Designing a nanobody against a Bradyrhizobium DUF2846 protein

A phenylalanine in a loop between a strand and a helix marks the site considered here, on a DUF2846 domain-containing protein from Bradyrhizobium. The binder is a nanobody (VHH). All structures and binding outcomes are computed, and none is measured.

Target sequence: MQILALKPGYGRVYFTRPGELTGSAIQPEIRMNNEVVGRSVPGGFSYVDRPPGKYAVTTATEVENAVTFQLSAGETKYIKTTVTPGILVGHVTPTLEFPEQGQSDISRLRYVGPKF

Starting nanobody: QVQLQESGGGLVQAGESLRLSCAASGGTSGINTMGWFRQAPGKEREFVASIYVGSGTTYAMDFVKGRFTISRDNSKNTLYLQMNSLKPEDTAVYYCAALVRRRRGGFITYDYYWGQGTQVTVSS

The predicted pose of the binder on its target:
Amino acid sequence: MQILALKPGYGRVYFTRPGELTGSAIQPEIRMNNEVVGRSVPGGFSYVDRPPGKYAVTTATEVENAVTFQLSAGETKYIKTTVTPGILVGHVTPTLEFPEQGQSDISRLRYVGPKF
Amino acid sequence: QVQLQESGGGLVQAGESLRLSCAASGGTSGINTMGWFRQAPGKEREFVASIYVGSGTTYAMDFVKGRFTISRDNSKNTLYLQMNSLKPEDTAVYYCAALVRRRRGGFITYDYYWGQGTQVTVSS
Repeated sequence: MQILALKPGYGRVYFTRPGELTGSAIQPEIRMNNEVVGRSVPGGFSYVDRPPGKYAVTTATEVENAVTFQLSAGETKYIKTTVTPGILVGHVTPTLEFPEQGQSDISRLRYVGPKF
Repeated sequence: QVQLQESGGGLVQAGESLRLSCAASGGTSGINTMGWFRQAPGKEREFVASIYVGSGTTYAMDFVKGRFTISRDNSKNTLYLQMNSLKPEDTAVYYCAALVRRRRGGFITYDYYWGQGTQVTVSS
């Protein structure tokens, strides 16, 4: 089992990470409104379902530039996490993706979230 | 507001090439990602390829890999899709899209912009 049906009345947020080798040891926690919701694992994806509302996404290596968005019931958002250069270590930086691109990315990634 | 205008679509024979263009105008500062999407009759819109404006890094779906090349002329704010070895299955309306990154305090938001589309028809 990899992907459950979306809970009625909720929205979904996917988190993806490309399978690239550069920076592959850097696998930070992903937080949404400061709650740990997953981990950025190369080649993986995970997701959470949440009530409608405003959300801010950070990773443990990119805390200053939270990505914010409104999540509506029935809506799906896709947050791609990628390694970007840092002074001493790379940062895993969240970005919002086109939904259609995010959907395509999921088909090429493995589920790394909690089992249901 | 970012405005996107596609051009270059048309009717071609299988095996031929087309180059699509997408001119971006308006508030183009902050364009983070541009991409090409397509929608065939009766199907959902699907992602074809994208380019990150800052790094120039590109991504393309496997079904077009080796045949389609996405590129961008930063000086003209114009996105291209070079389509080679076209097949009837490539028949679709092709859309240009942009994701525009906005900074507001310690927060980042994104806005989506879409062009009107350009028809590509590949006959066998």

Numbering runs sequentially along each chain and follows no antibody scheme. Every mutation is in the binder, and each variant is compared with its parent, the best design so far.

1. Can I order S50->F with A97->G without worrying about losing binding? No, predicted binding drops sharply, and no reliable complex emerges. In the parent, S50 in CDR2 hydrogen-bonds to target Q101, and A97 in CDR3 rests against target F98. Phenylalanine cannot make that bond and glycine removes the methyl group, so either could be responsible.

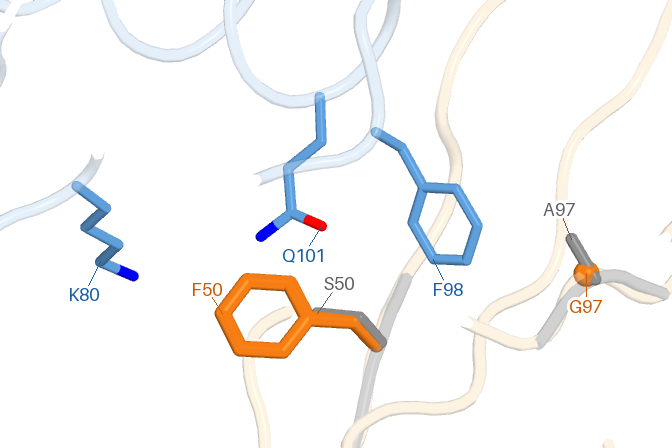
S50->F and A97->G are overlaid on the parent's pose near target K80, F98 and Q101, with old side chains gray, new ones orange and target residues blue. Here and below, any dashes link polar atoms that lie close in one sampled model; a bond that most other predictions lack is treated as absent in the text.

2. Would the variant with A98->G and L99->D bind better or worse than the parent? Far worse, the prediction says, with no dependable pose. In the parent's CDR3, A98 only grazes target F98, while L99 lies against target E97 and F98. A carboxylate probably suits these acidic and aromatic neighbours poorly, though the glycine may also contribute.

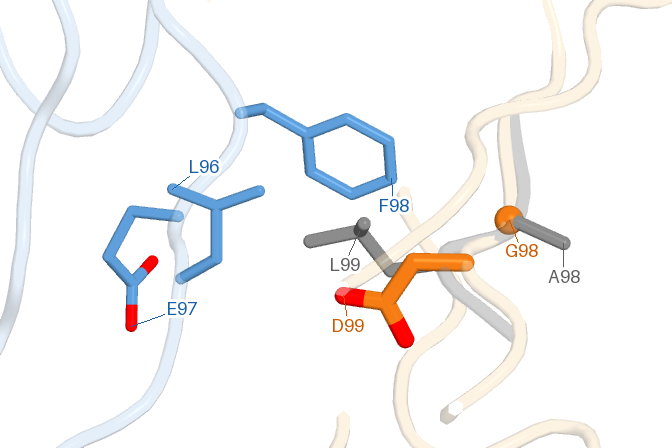
L99->D and A98->G are overlaid on the parent's pose beside target L96, E97 and F98.

3. Do Y52->F and L99->F improve complementarity with the target? No, modelled binding worsens greatly, and the binder's placement becomes uncertain. Y52 in CDR2 hydrogen-bonds to target K80 and E97, which a ring without its hydroxyl cannot do. The larger side chain at 99 might also crowd target F98.

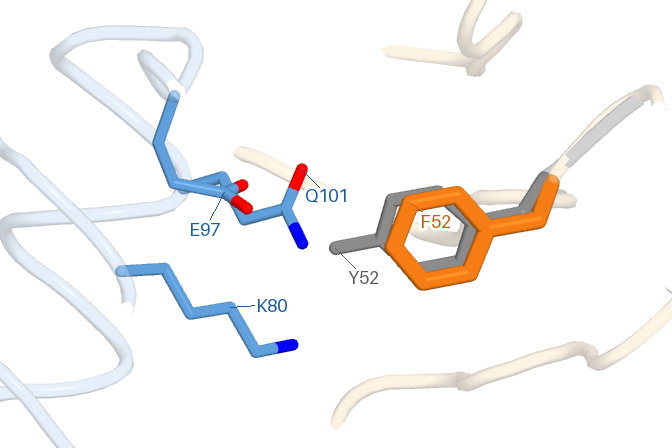
Y52->F is overlaid on the parent's pose near target K80, E97 and Q101.

4. Could you tell me whether F107->I binds more tightly or more loosely than the parent? Much more loosely, by prediction, with no trustworthy pose. F107 in CDR3 lies on target A66 and T68, which also pair with the backbone of binder I108. Isoleucine branches close to the main chain and may disturb that arrangement.

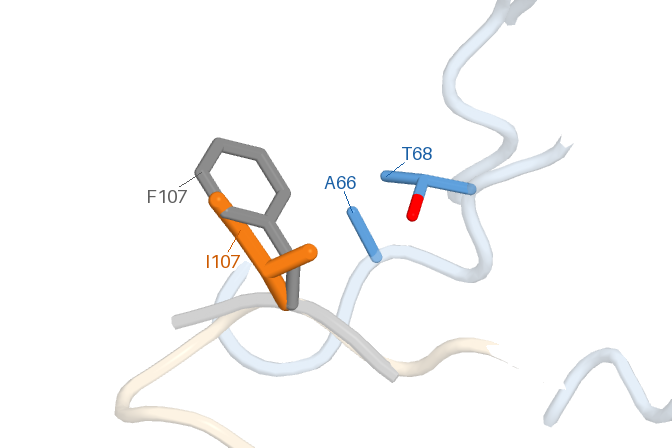
F107->I is shown with target A66 and T68.

5. Does T33->S reduce binding? No, predicted binding holds. In CDR1, T33 hardly reaches target F98, whereas serine settles against it. Binder Y52, Y59 and L99 add packing on target E97, S104 and L96 respectively, while framework F47 leaves target Q101. These shifts bring no net advantage, and the starting design remains the parent.

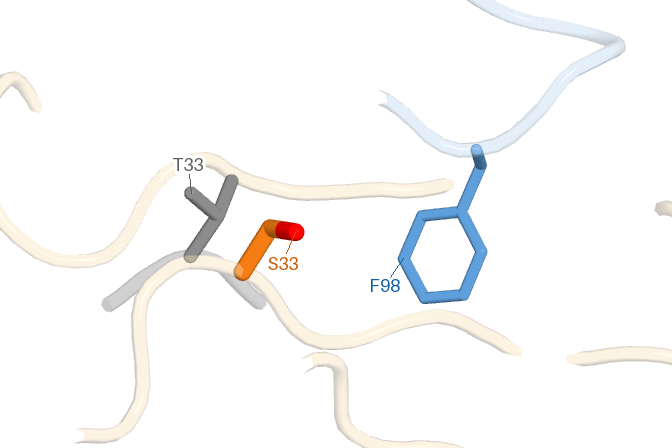
T33->S is shown with target F98.

6. Can I order T33->M with F107->N without risking binding? Yes, binding is expected to improve. Methionine reaches target E97, F98 and Q101, where threonine only brushed F98. N107 keeps the contact with target T68 but gives up A66. Binder Y59 gains packing on target S104, and F47 loses it on Q101. The long, flexible methionine plausibly fills spare room, although neither mutation is tested alone. Both carry forward.

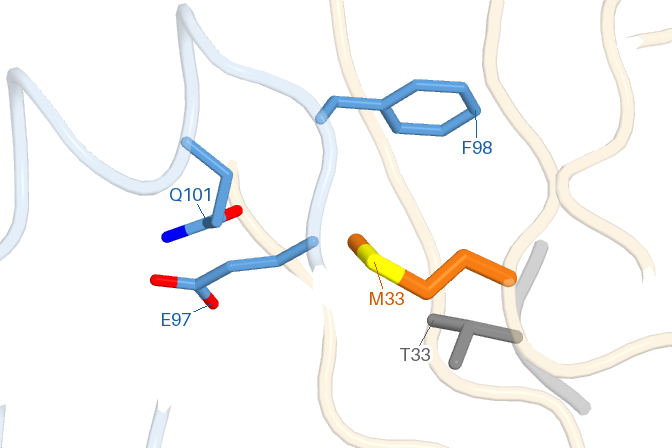
T33->M is shown with target E97, F98 and Q101.

7. Would I108->Q with T109->Q bind better or worse than the parent? Far worse in the prediction. In CDR3, Q108 retains backbone pairing with target A66 and T68 and still touches N65, but loses isoleucine's packing on V67 and another hydrogen bond to T68. Position 109 also draws back from T68. Backbone pairing alone seems insufficient here, and the nonpolar contact with V67 may matter.

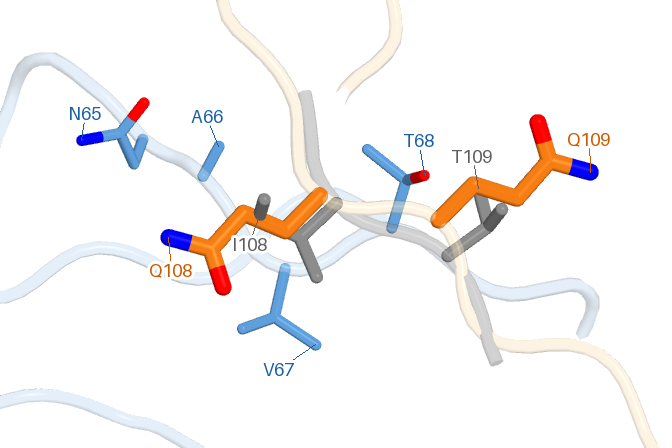
I108->Q and T109->Q are shown with target N65, A66, V67 and T68.

8. Does Y59->F improve the fit to the target? Yes, computed binding improves. This CDR2 ring stays against Q101 and S104 on the target helix and loses its hydrogen bond to S104. The contacts do not explain the gain, though they suggest the hydroxyl is dispensable. F59 joins the parent.

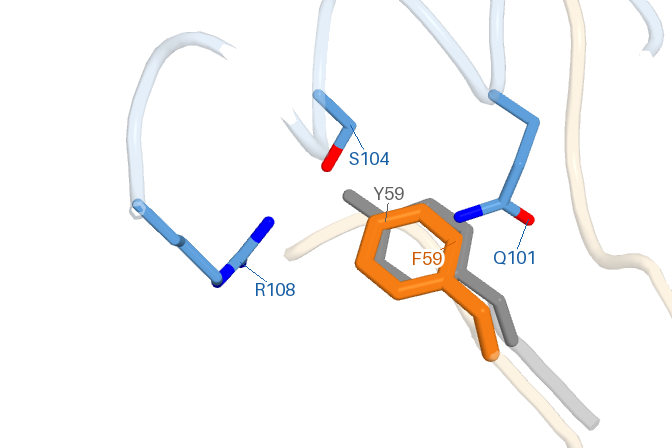
Y59->F is shown with target Q101, S104 and R108.

9. Does the variant with Y52->F and Y110->E bind more tightly or more loosely? Far more loosely, the model predicts, and no convincing complex forms. Position 52 can no longer hydrogen-bond to target E97. Y110 in CDR3 covers target V67, T95 and L96, a largely nonpolar patch that probably disfavors glutamate. The two effects cannot be separated.

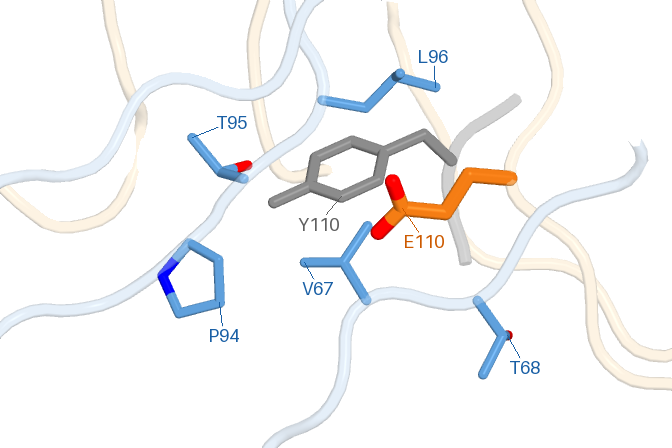
Y110->E is shown with target V67, T68, P94, T95 and L96.

10. Does G35->S reduce binding? Yes, predicted binding falls steeply, leaving no reliable pose. G35 in CDR1 just skims target F98. Since even serine is poorly tolerated, glycine may be valuable for the space it leaves beside the ring, or for the binder's own fold.

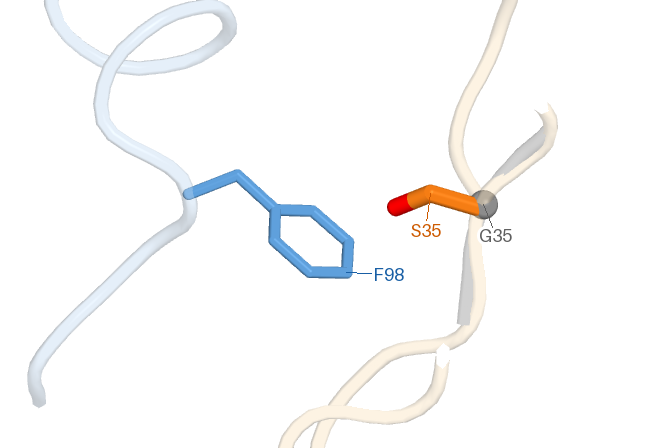
G35->S is overlaid on the parent's pose next to target F98.

11. Can I order Y52->H with R103->G and expect to keep binding? No, predicted binding drops a long way. Y52 hydrogen-bonds to target E97 and R103 in CDR3 to target N65, but neither replacement holds a steady contact. Binder M33, N107 and I108 also lose packing on target Q101, T68 and N65 respectively. A new salt bridge from binder D62 to target R108 and a hydrogen bond from N107 to target K54 suggest a shifted, less favorable pose.

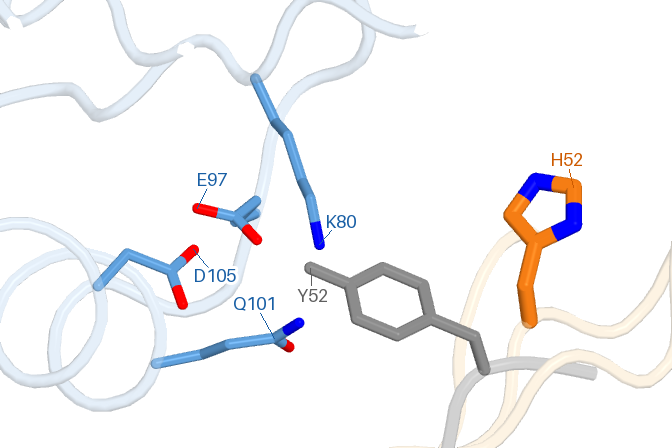
Y52->H is shown with target K80, E97, Q101 and D105.

12. Would N32->H with T109->V bind better or worse than the parent? Better, according to the prediction. H32 in CDR1 keeps asparagine's hydrogen bond to the backbone of target L96 and adds packing on T95. V109, like threonine, scarcely meets target T68, and binder Y52 regains its bond to target K80. The histidine ring may supply the gain, but it is not tested alone. Both mutations are kept.

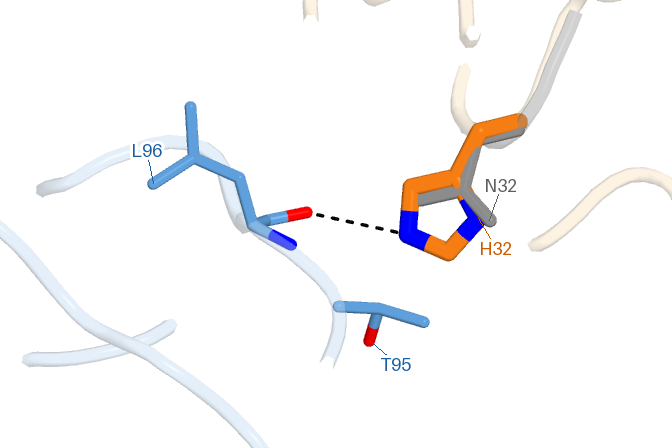
N32->H is shown with target T95 and L96.

13. Does V109->D improve complementarity? No, modelled binding worsens. Aspartate forms a hydrogen bond to target T68, which valine only grazes, but neighbouring I108 loses its packing on target V67. The new bond apparently fails to repay that loss and the cost of drawing a charge out of water.

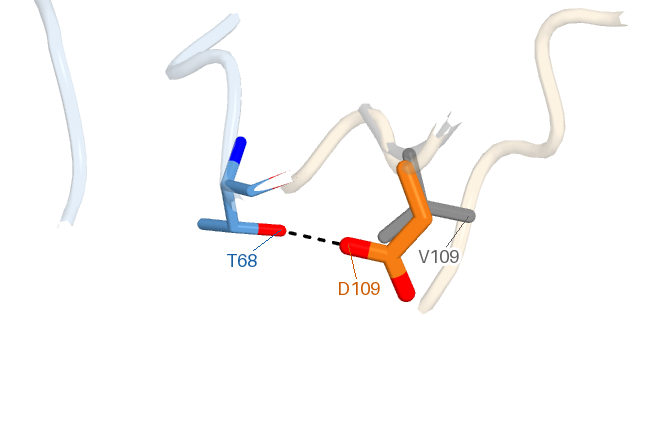
V109->D is shown with target T68.

14. Would you expect G35->R to bind more tightly or more loosely than the parent? Far more loosely, and the prediction finds no settled pose. A long, charged side chain replaces the glycine bordering target F98. Together with the serine result, this suggests there is little room for any side chain here.

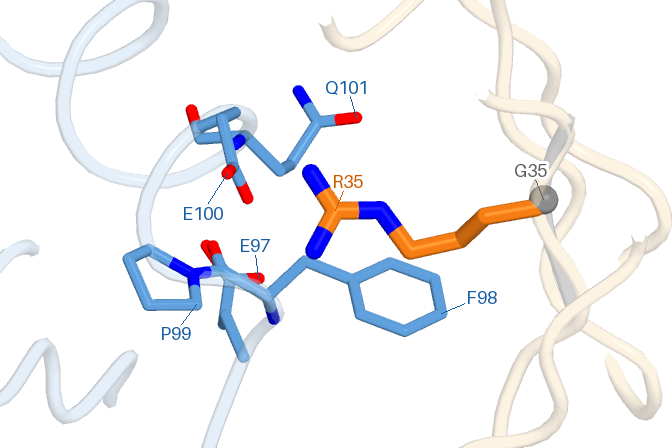
G35->R is overlaid on the parent's pose near target E97, F98, P99, E100 and Q101.

15. Do L99->N and V109->R reduce binding? Yes, predicted binding falls heavily. Asparagine trades leucine's packing on target L96, E97 and F98 for a hydrogen bond to the L96 backbone, while binder H32 loses its own bond there. R109 remains marginal to target T68. The lost packing is a likely cause, though the arginine cannot be excluded.

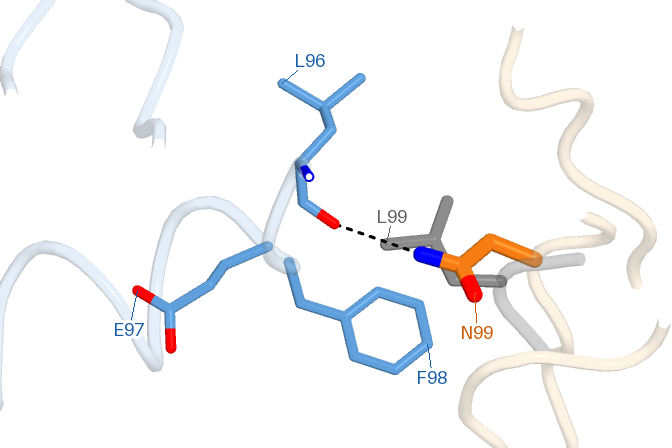
L99->N is shown with target L96, E97 and F98.

16. Can I order Y52->D without worrying about binding? No, binding is expected to drop. Tyrosine hydrogen-bonds to both target K80 and E97, whereas aspartate makes no lasting contact. It is probably too short to bridge the pair, and its charge may be unwelcome near E97.

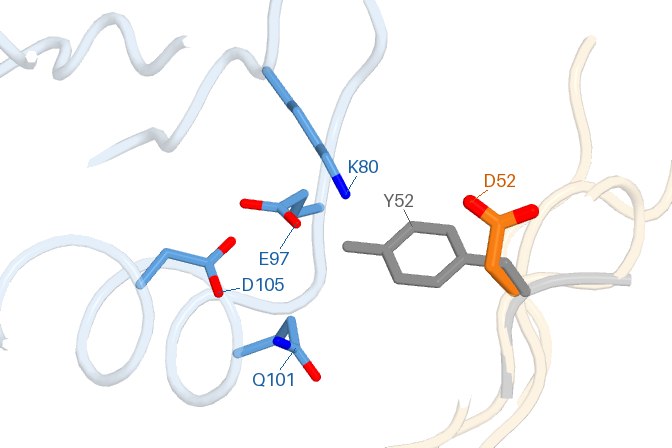
Y52->D is shown with target K80, E97, Q101 and D105.

17. Would F59->Y with A98->M bind better or worse than the parent? Neither, as predicted binding is about the same. Tyrosine keeps the packing on target Q101 and S104, restores the S104 hydrogen bond and reaches target R108. M98, like alanine, hardly touches target F98. Binder H32 gains a bond to target E97, while L99 loses contact with target L96. The changes may offset one another, and the parent stays.

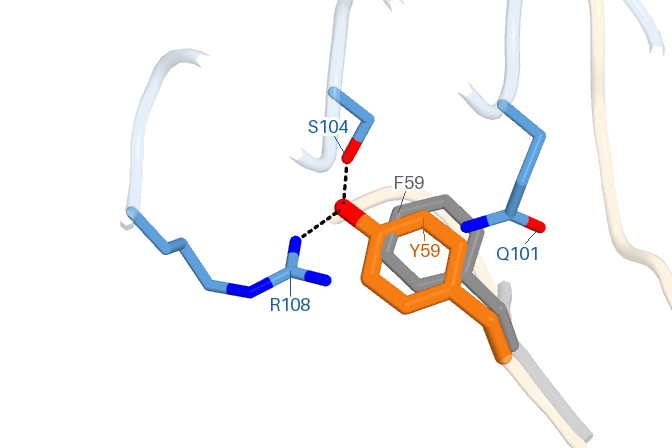
F59->Y is shown with target Q101, S104 and R108.

18. Do M34->W and A98->F improve the fit? No, computed binding is much worse. Position 34 in CDR1 and position 98 in CDR3 only brush target F98, both before and after, so the contacts offer no explanation. The bulky rings may instead strain the nanobody's own packing.

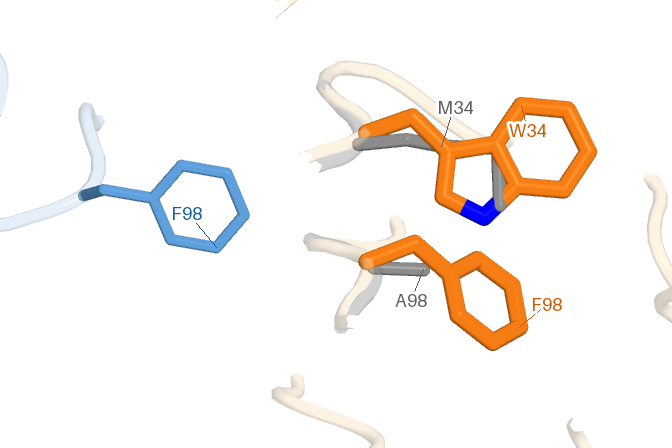
M34->W and A98->F are shown with target F98.

19. Does Y52->D with F59->Y bind more tightly or more loosely than the parent? More loosely, in the prediction. D52 loses both hydrogen bonds and only skims target K80. Y59 packs on target Q101 and S104 as phenylalanine does, and framework F37 loses contact with target E100. Since Y52->D also does worse alone, it probably accounts for the decline.

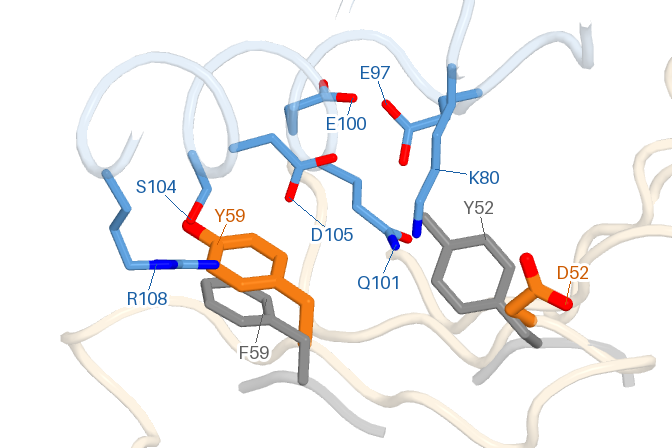
F59->Y and Y52->D are shown with target K80, E97, E100, Q101, S104, D105 and R108.

The best design overall is variant 12, which carries N32->H, T33->M, Y59->F, F107->N and T109->V. It is predicted to bind far better than the starting nanobody, and its interface is modelled with confidence.

Final nanobody: QVQLQESGGGLVQAGESLRLSCAASGGTSGIHMMGWFRQAPGKEREFVASIYVGSGTTFAMDFVKGRFTISRDNSKNTLYLQMNSLKPEDTAVYYCAALVRRRRGGNIVYDYYWGQGTQVTVSS

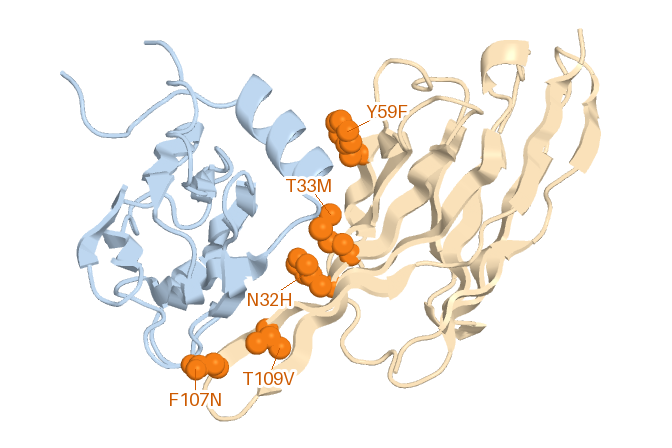
The final complex shows the target in pale blue and the binder in pale orange, with side chains that differ from the start as orange spheres.

The predictions favor a close, mostly nonpolar enclosure around target F98, formed by binder M33, F37, A97, L99 and Y112, with glycine at 35 and a small S50 that bonds to target Q101. They also favor a CDR3 whose backbone pairs with target A66 and T68, while the hydrophobic I108 and aromatic Y110 cover target V67 and Y110 extends over T95 and L96.

The preferred polar contacts come from tyrosine at 52, spanning target K80 and E97, and histidine at 32, bonding to the L96 backbone. R103 reaches target N65, though its contribution is not isolated. An aromatic ring at 59 suits the target helix and needs no hydroxyl.

On their own, serine or arginine at 35, aspartate at 52 or 109, and isoleucine at 107 all weaken predicted binding. Paired mutations also argue, less directly, against polar replacements at 99, 108 and 110 and bulky rings at 34, 50 and 98. Across these variants, the predictions favor preserving nonpolar packing over trading it for a new hydrogen bond.